Side-chain requirements of a minibinder against a Limnochorda pilosa hydrogenase

The site on this Limnochorda pilosa hydrogenase posed a problem of mixed chemistry: leucines and a tryptophan lay among glutamates and arginines, so a binder had to cover nonpolar surface without stranding the neighbouring charges. All structures and outcomes described here came from computational prediction, and none was measured in a laboratory.

Target sequence: MRRALVMGLGNPLYGDDGFGVQAIAAFARRFRCEPSVAAVDGGTGGLDLLAYLEEASELVLLDAVRGPGPPGTIVELSAGELARRGGTLLSQHQVGLEEALGLALWRGRLPARAMLVGVVPGWLQLGTGLSPAVAAALPEAVDRAAAWLRRWGVQVMEVPMGEGDRGNEGSA

Starting binder, 66 residues: MVTQEDVEKELEEVKRKMRENARKRGIEFTDEDEKRLIRILLRRYRSFRRAGNDEDFVRFLRYLLE

The two are predicted to dock like this:
Amino acid sequence: MRRALVMGLGNPLYGDDGFGVQAIAAFARRFRCEPSVAAVDGGTGGLDLLAYLEEASELVLLDAVRGPGPPGTIVELSAGELARRGGTLLSQHQVGLEEALGLALWRGRLPARAMLVGVVPGWLQLGTGLSPAVAAALPEAVDRAAAWLRRWGVQVMEVPMGEGDRGNEGSA
Amino acid sequence: MVTQEDVEKELEEVKRKMRENARKRGIEFTDEDEKRLIRILLRRYRSFRRAGNDEDFVRFLRYLLE
Repeated sequence: MRRALVMGLGNPLYGDDGFGVQAIAAFARRFRCEPSVAAVDGGTGGLDLLAYLEEASELVLLDAVRGPGPPGTIVELSAGELARRGGTLLSQHQVGLEEALGLALWRGRLPARAMLVGVVPGWLQLGTGLSPAVAAALPEAVDRAAAWLRRWGVQVMEVPMGEGDRGNEGSA
Repeated sequence: MVTQEDVEKELEEVKRKMRENARKRGIEFTDEDEKRLIRILLRRYRSFRRAGNDEDFVRFLRYLLE
């Protein structure tokens, strides 16, 4: 049985290129889904990425992308648009994703319900952590990923914060 | 060991498969798409060869031919 897939991509050692990895971690902490979804850290991509894409019933990708606007701008694109455009919208570290999307398209196995929710990066040098602009955009990007899943019929429920909200204790 | 000659032989089969799949599904597969496919396959071959992962490239090609 095929499942919905939410995948974060990128290299967390290179500034805002860690956006997708941070976003998928935030998604997994904030939400539970019925039916369950696979929430996957895809890293910088690789050989098996094509199989992941082709087995998904619905697909949300989270990644830093080239796009119009200042750092932190959220960009939403269908996977079909990405598959046809080549690498003009993805950073060079995501050549494998662009290739996998194109291959899946030509094989007729790209999911019809597939979206990228991306952010325009500002800081890509070696160093962990997101720039302030991209960090500020991260909660909304995660909300948009959840919204796409809801549009496709996945129940997406926010995890109750009764005892698990360590970051906000004591009115930070 | 996977040679460039081996890749070129497999490339023609992969091209034929992709064209057939596209036609069966009503997906456009232009001359530019074919050139892009060739570029993808050659880049991946060279990347796998540099990393010493010839077996992984053979597995990748077999997946494409399914």

In the starting model, the binder's first two helices enclosed target Trp106, its second offered arginines to target Glu99, and its third lay against target Leu47, Leu50, Leu103 and Arg107. Each variant was built on, and compared with, the running best. Residues belong to the binder unless assigned to the target.

The variant p.Arg36Ile/p.Phe60Met/p.Tyr63His was far less likely to bind, by the model, than the start. Arg36 had hydrogen-bonded to the target backbone, Phe60 had covered target Leu47 and Leu103, and Tyr63 had bonded to target Glu54. No reliable placement emerged, so the replacements' contacts were unknown.

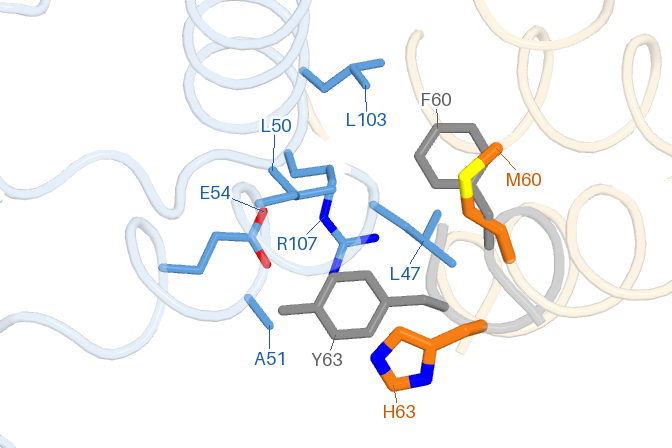
Substitutions p.Tyr63His/p.Phe60Met laid onto the earlier pose near target Leu47, Glu54 and Leu103, with old side chains gray, new ones orange and target residues blue. Only one of the repeated predictions is pictured each time, with dashes for its possible hydrogen bonds; the text counts only contacts that most of the models share.

The combination p.Arg25Met/p.Tyr45Glu/p.Leu65Gln was predicted to be beneficial and became the running best. Met25 touched target Gly108 as arginine had, while positions 45 and 65 remained peripheral. Glu66 gained a backbone hydrogen bond to target Arg109, although Phe60 and Tyr63 lost some packing. Removing a positive charge near the target's arginines may have helped.

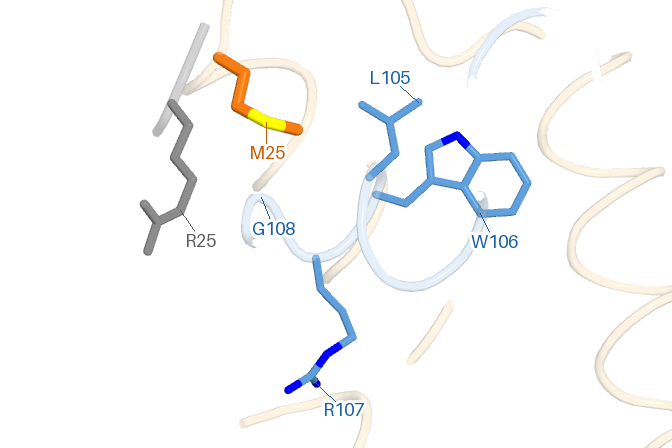
Substitution p.Arg25Met beside target Trp106 and Gly108.

With p.Arg43Gln/p.Leu64Tyr/p.Glu66Asp, the design was a much poorer predicted binder. Neutral Gln43 could not keep the salt bridge to target Glu99, and the shorter Asp66 lost the bond to target Arg109. Tyr64 added a hydrogen bond to the backbone of target Leu103, apparently insufficient compensation.

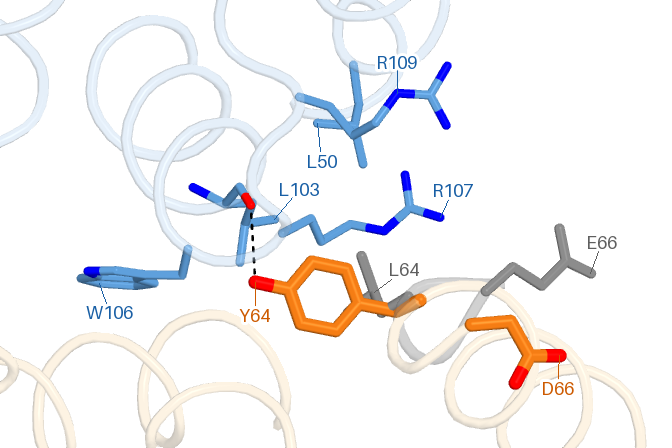
Substitutions p.Leu64Tyr/p.Glu66Asp near target Leu103, Arg107 and Arg109.

The set p.Met25Phe/p.Ile40Val/p.Phe60Trp was predicted to be neutral and was not retained. Phe25 still met target Gly108. Val40 traded target Leu103 and Trp106 for Leu47, while the larger Trp60 reached target Leu103, so nonpolar coverage seemed merely redistributed.

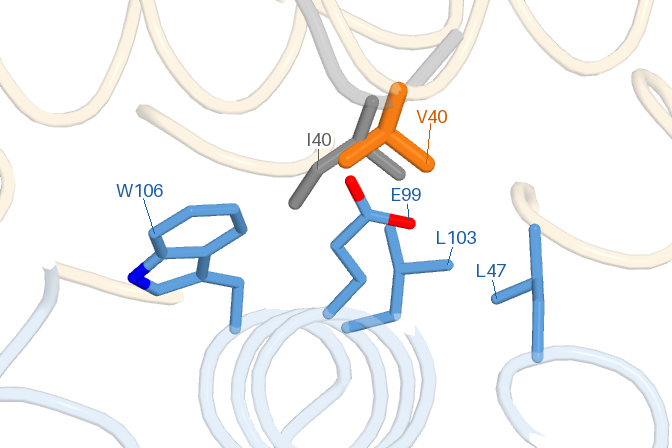
Substitution p.Ile40Val among target Leu47, Glu99, Leu103 and Trp106.

The variant p.Met18Phe/p.Ile40Asp/p.Glu66Trp was about as likely to bind, by the model, and was set aside. Asp40 surrendered nonpolar contact with target Leu103 and Trp106, but Phe18 touched both, and Asp33 gained a salt bridge to target Arg84. Trp66 preserved the bond to target Arg109, which used the binder's backbone.

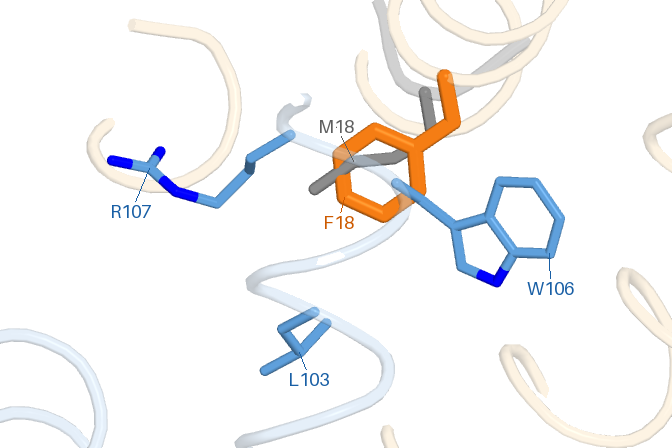
Substitution p.Met18Phe beside target Leu103, Trp106 and Arg107.

Introducing p.Met18Ala/p.Arg43Lys/p.Arg44Val gave a better predicted binder, which was carried forward. Lys43 kept the salt bridge to target Glu99 and added hydrogen bonds to the backbone of target Ser91 and Gln94. Val44 exchanged a second bridge to that glutamate for packing against target Leu47. Ala18 touched only target Trp106, and its small size perhaps let the first helix approach, since Asn21 now bonded to the backbone of target Arg107.

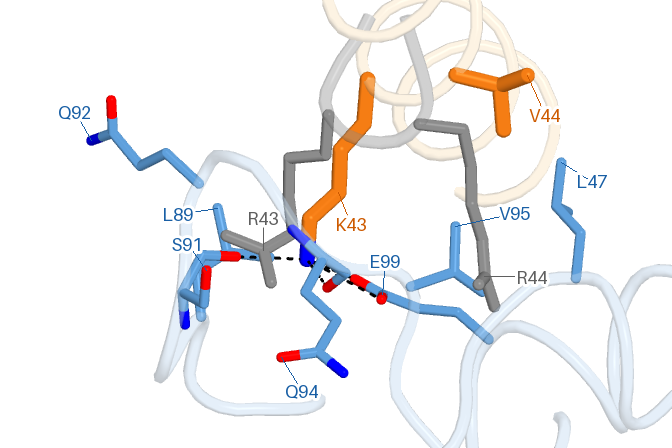
Substitutions p.Arg43Lys/p.Arg44Val near target Leu47, Ser91, Gln94 and Glu99.

The substitutions p.Arg36Val/p.Asp54Leu/p.Val58Ile were predicted to be neutral and were not kept. Val36 gave up arginine's hydrogen bond to the backbone of target Arg84 and rested against target Gly86, suggesting that the bond was dispensable. Positions 54 and 58 stayed off the interface.

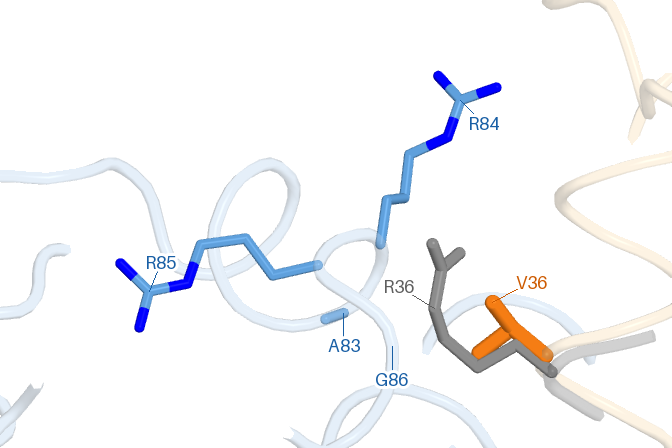
Substitution p.Arg36Val beside target Arg84 and Gly86.

The variant p.Phe60Met/p.Tyr63Phe/p.Leu64Thr was predicted to be strongly deleterious. Met60 only grazed target Leu47, where phenylalanine had covered both it and Leu50. Phe63 lacked the hydroxyl that had bonded to target Glu54, and Thr64 stopped packing against target Arg107. The third helix's backbone bonds survived, implying that its side chains also mattered.

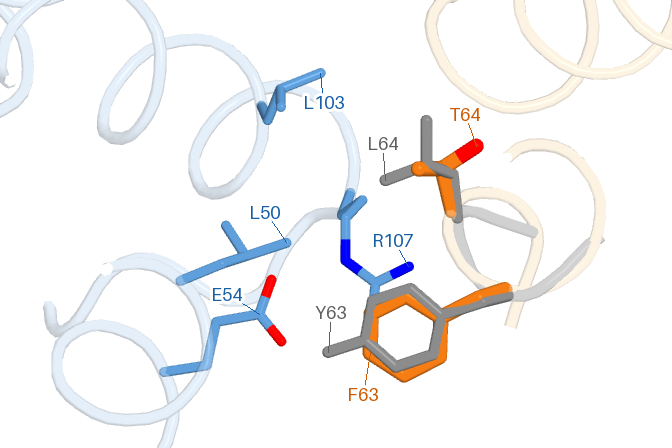
Substitutions p.Tyr63Phe/p.Leu64Thr near target Glu54, Leu103 and Arg107.

Carrying p.Gly26Arg/p.Arg36Val/p.Ile38Thr, the design was more likely to bind, by the model, and became the running best. Val44 gained target Val95 and Phe60 regained target Leu103, while Lys43 lost its bond to target Ser91. Yet positions 26 and 38 made no lasting contact, and Val36, previously part of a neutral variant, only brushed target Ala83 and Arg84. The substituted residues' contacts did not explain the gain.

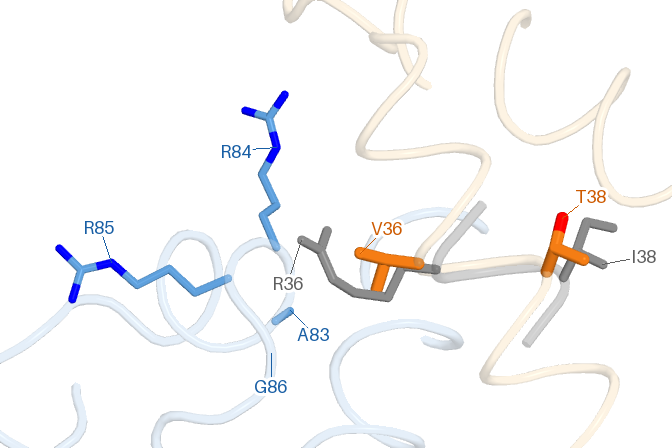
Substitutions p.Arg36Val/p.Ile38Thr, with target Ala83 through Gly86.

The combination p.Leu37Trp/p.Phe48Leu/p.Leu64Lys made a far poorer predicted binder. The original residues had packed against target Trp106, Leu47 and Leu103, respectively. Added bulk at 37, a lost ring at 48 or a charge at 64 could each have disrupted this nonpolar surface, but the model found no dependable arrangement to inspect.

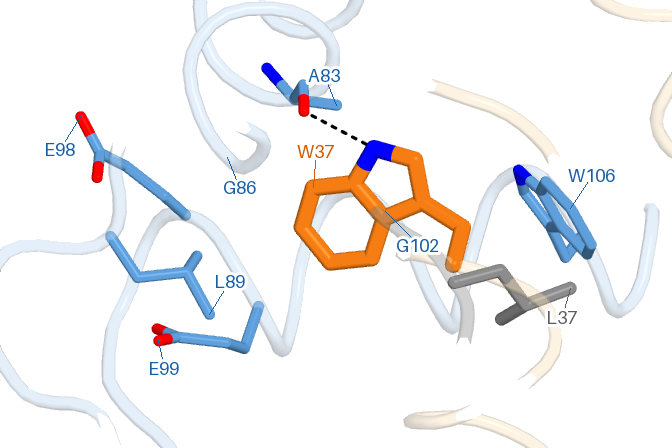
Substitution p.Leu37Trp near target Gly102 and Trp106.

The variant p.Asn21Gln/p.Met25Trp/p.Asp33Gln was much less likely to bind, by the model. The longer Gln21 lost asparagine's hydrogen bonds to the backbone of target Trp106 and Arg107, and uncharged Gln33 forfeited the salt bridge to target Arg84. Trp25, Ala18 and Ala22 all left target Trp106, suggesting that its enclosure had opened.

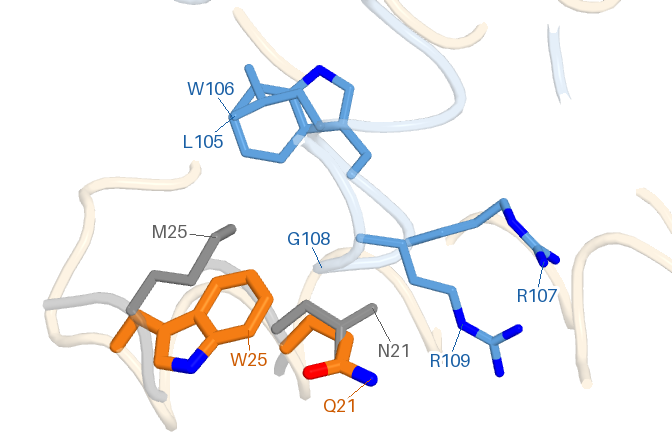
Substitutions p.Asn21Gln/p.Met25Trp beside target Trp106, Arg107 and Gly108.

For p.Ala22Thr/p.Lys43Ser/p.Phe60Ala, the predicted effect was severely deleterious. Thr22 still touched target Trp106, but Ser43 lacked the length and charge to engage target Glu99, and Ala60 left the target's three leucines almost untouched. Two separate anchors thus appeared to have gone together.

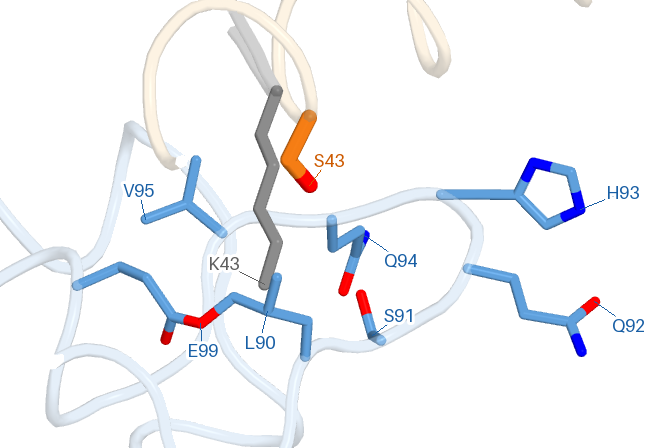
Substitution p.Lys43Ser near target His93 and Glu99.

The set p.Asn21Gln/p.Glu28Tyr/p.Ile40Arg yielded a much poorer predicted binder. Gln21 kept its bond to target Arg107 but not to Trp106, and Tyr28 lost the backbone bond to target Arg84. Arg40 bonded to the backbone of target Ala83 and Glu98 while abandoning Leu103, so new polar contacts did not rescue the design.

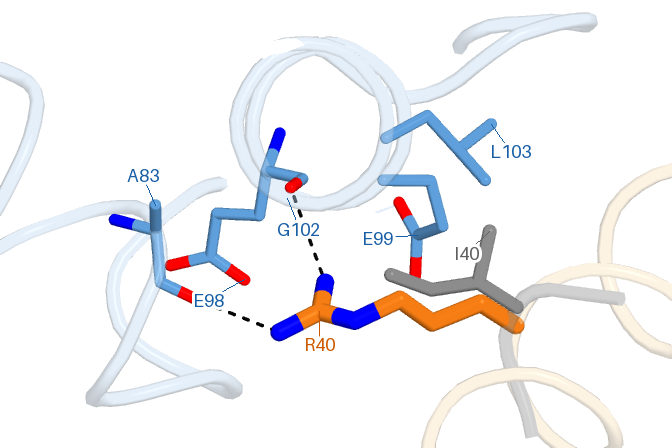
Substitution p.Ile40Arg among target Ala83, Glu98 and Leu103.

The substitutions p.Ile27Met/p.Lys43Arg/p.Val44Ile were predicted to be deleterious. Met27 added target Leu105, and Ile44 kept valine's partners. Arg43 preserved the salt bridge but lost target His93, while Phe60 slipped off target Leu50 and Leu103. Larger side chains on the second helix may have displaced the third.

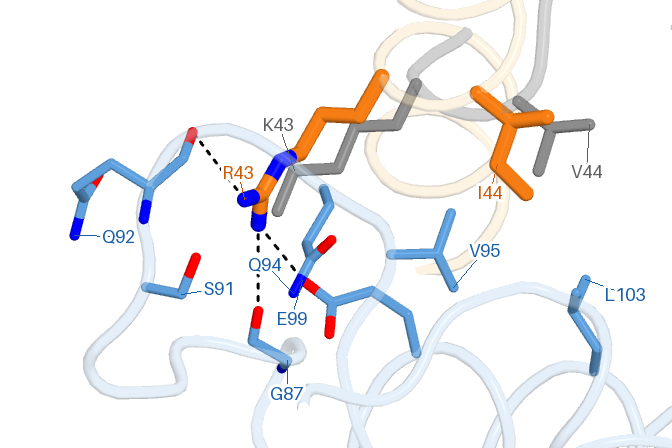
Substitutions p.Lys43Arg/p.Val44Ile near target Val95, Glu99 and Leu103.

With p.Leu41Ala/p.Tyr63Glu/p.Glu66Met, the design was less likely to bind, by the model. Ala41 lost a marginal contact with target Leu103, while Met66 kept its backbone bond. Glu63 formed no salt bridge with target Arg107 and lost tyrosine's packing against it. Phe60 also left target Leu50 and Leu103, perhaps for want of support from its neighbours.

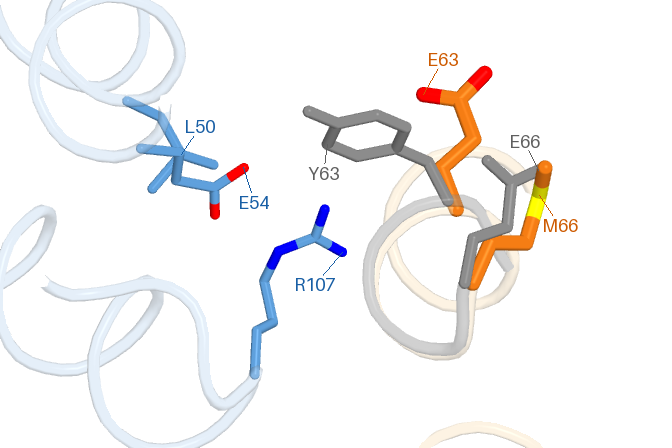
Substitutions p.Tyr63Glu/p.Glu66Met near target Glu54 and Arg107.

The variant p.Glu28Asp/p.Asp33Glu/p.Val36Gln was a poorer predicted binder. Glu33 retained the salt bridge to target Arg84, and Gln36 gained a bond to the backbone of target Ala83. However, Asp28 lost its backbone bond to target Arg84 and Met25 left target Trp106, suggesting that preserving charge did not preserve the local fit.

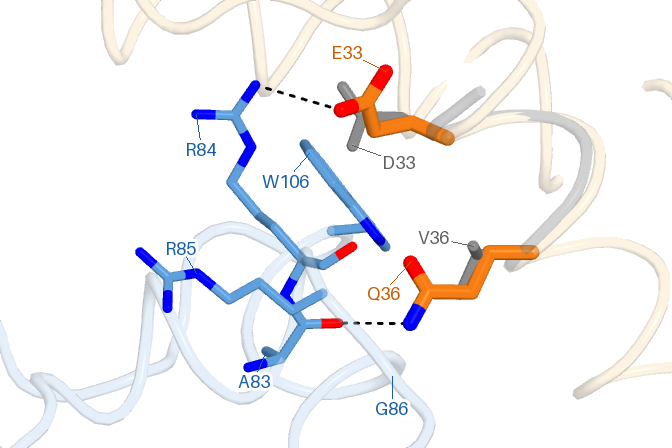
Substitutions p.Asp33Glu/p.Val36Gln near target Ala83, Arg84 and Trp106.

The combination p.Asn21Arg/p.Ile40Val/p.Leu64Ser was predicted to be strongly deleterious. Arg21 kept the bond to target Trp106 but not to Arg107, and Ala22 and Met25 withdrew from the tryptophan. Polar Ser64 bonded to target Arg107 but left Leu103. Val40 retained isoleucine's contacts, added target Val95 and had been tolerated earlier, making it the least likely cause.

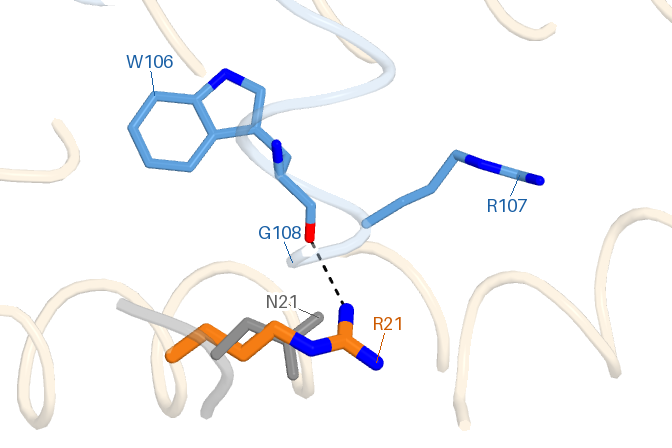
Substitution p.Asn21Arg beside target Trp106, Arg107 and Gly108.

The variant p.Lys43Ser/p.Val44Trp/p.Tyr63Val was far less likely to bind, by the model. Ser43 lost the salt bridge to target Glu99, and Val63 no longer packed against target Arg107. Trp44 reached target Leu103, but its bulk may have crowded its neighbours, since Phe48 left target Leu47 and Phe60 left target Leu50 and Leu103.

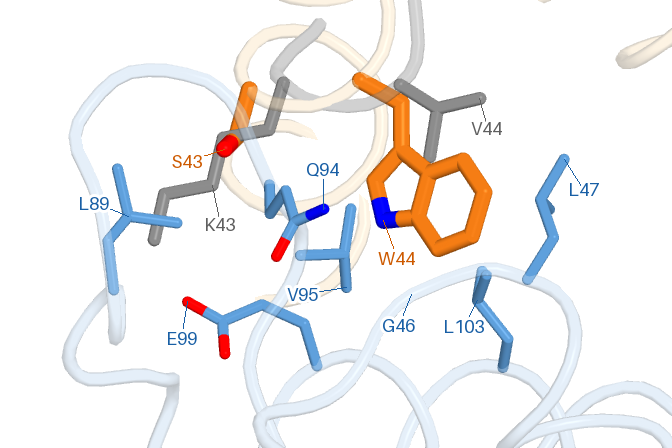
Substitutions p.Val44Trp/p.Lys43Ser near target Leu47, Glu99 and Leu103.

The overall best design combined p.Arg25Met/p.Tyr45Glu/p.Leu65Gln, p.Met18Ala/p.Arg43Lys/p.Arg44Val and p.Gly26Arg/p.Arg36Val/p.Ile38Thr. It was a far better predicted binder than the start, with a confidently modelled interface.

Final sequence: MVTQEDVEKELEEVKRKARENARKMRIEFTDEDEKVLTRILLKVERSFRRAGNDEDFVRFLRYLQE

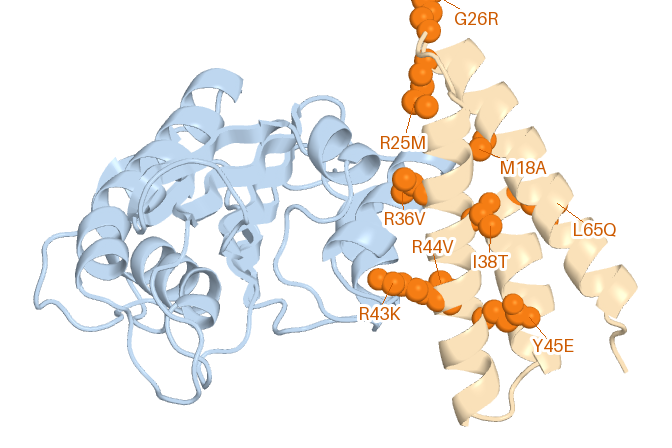
The final complex, with the target pale blue, the binder pale orange and side chains differing from the start as orange spheres.

Because substitutions always came in groups, preferences at single positions remained inferences. The predictions favored enclosing target Trp106 with small residues at 18 and 22 and nonpolar ones at 25, 27, 29 and 37, with the short amide of Asn21 bonding to the adjoining target backbone. They favored Lys43 opposite target Glu99 and Asp33 opposite target Arg84. The target's leucines were best served by a compact Val44, aromatic rings at 48 and 60, and Leu64, with Tyr63 against target Arg107. Position 40 was more tolerant, and position 66 contributed through its backbone. The predictions argued against lengthening residue 21, removing the charge at 43, enlarging 44, dropping the ring at 60, or replacing Tyr63 or Leu64, even where a new hydrogen bond resulted.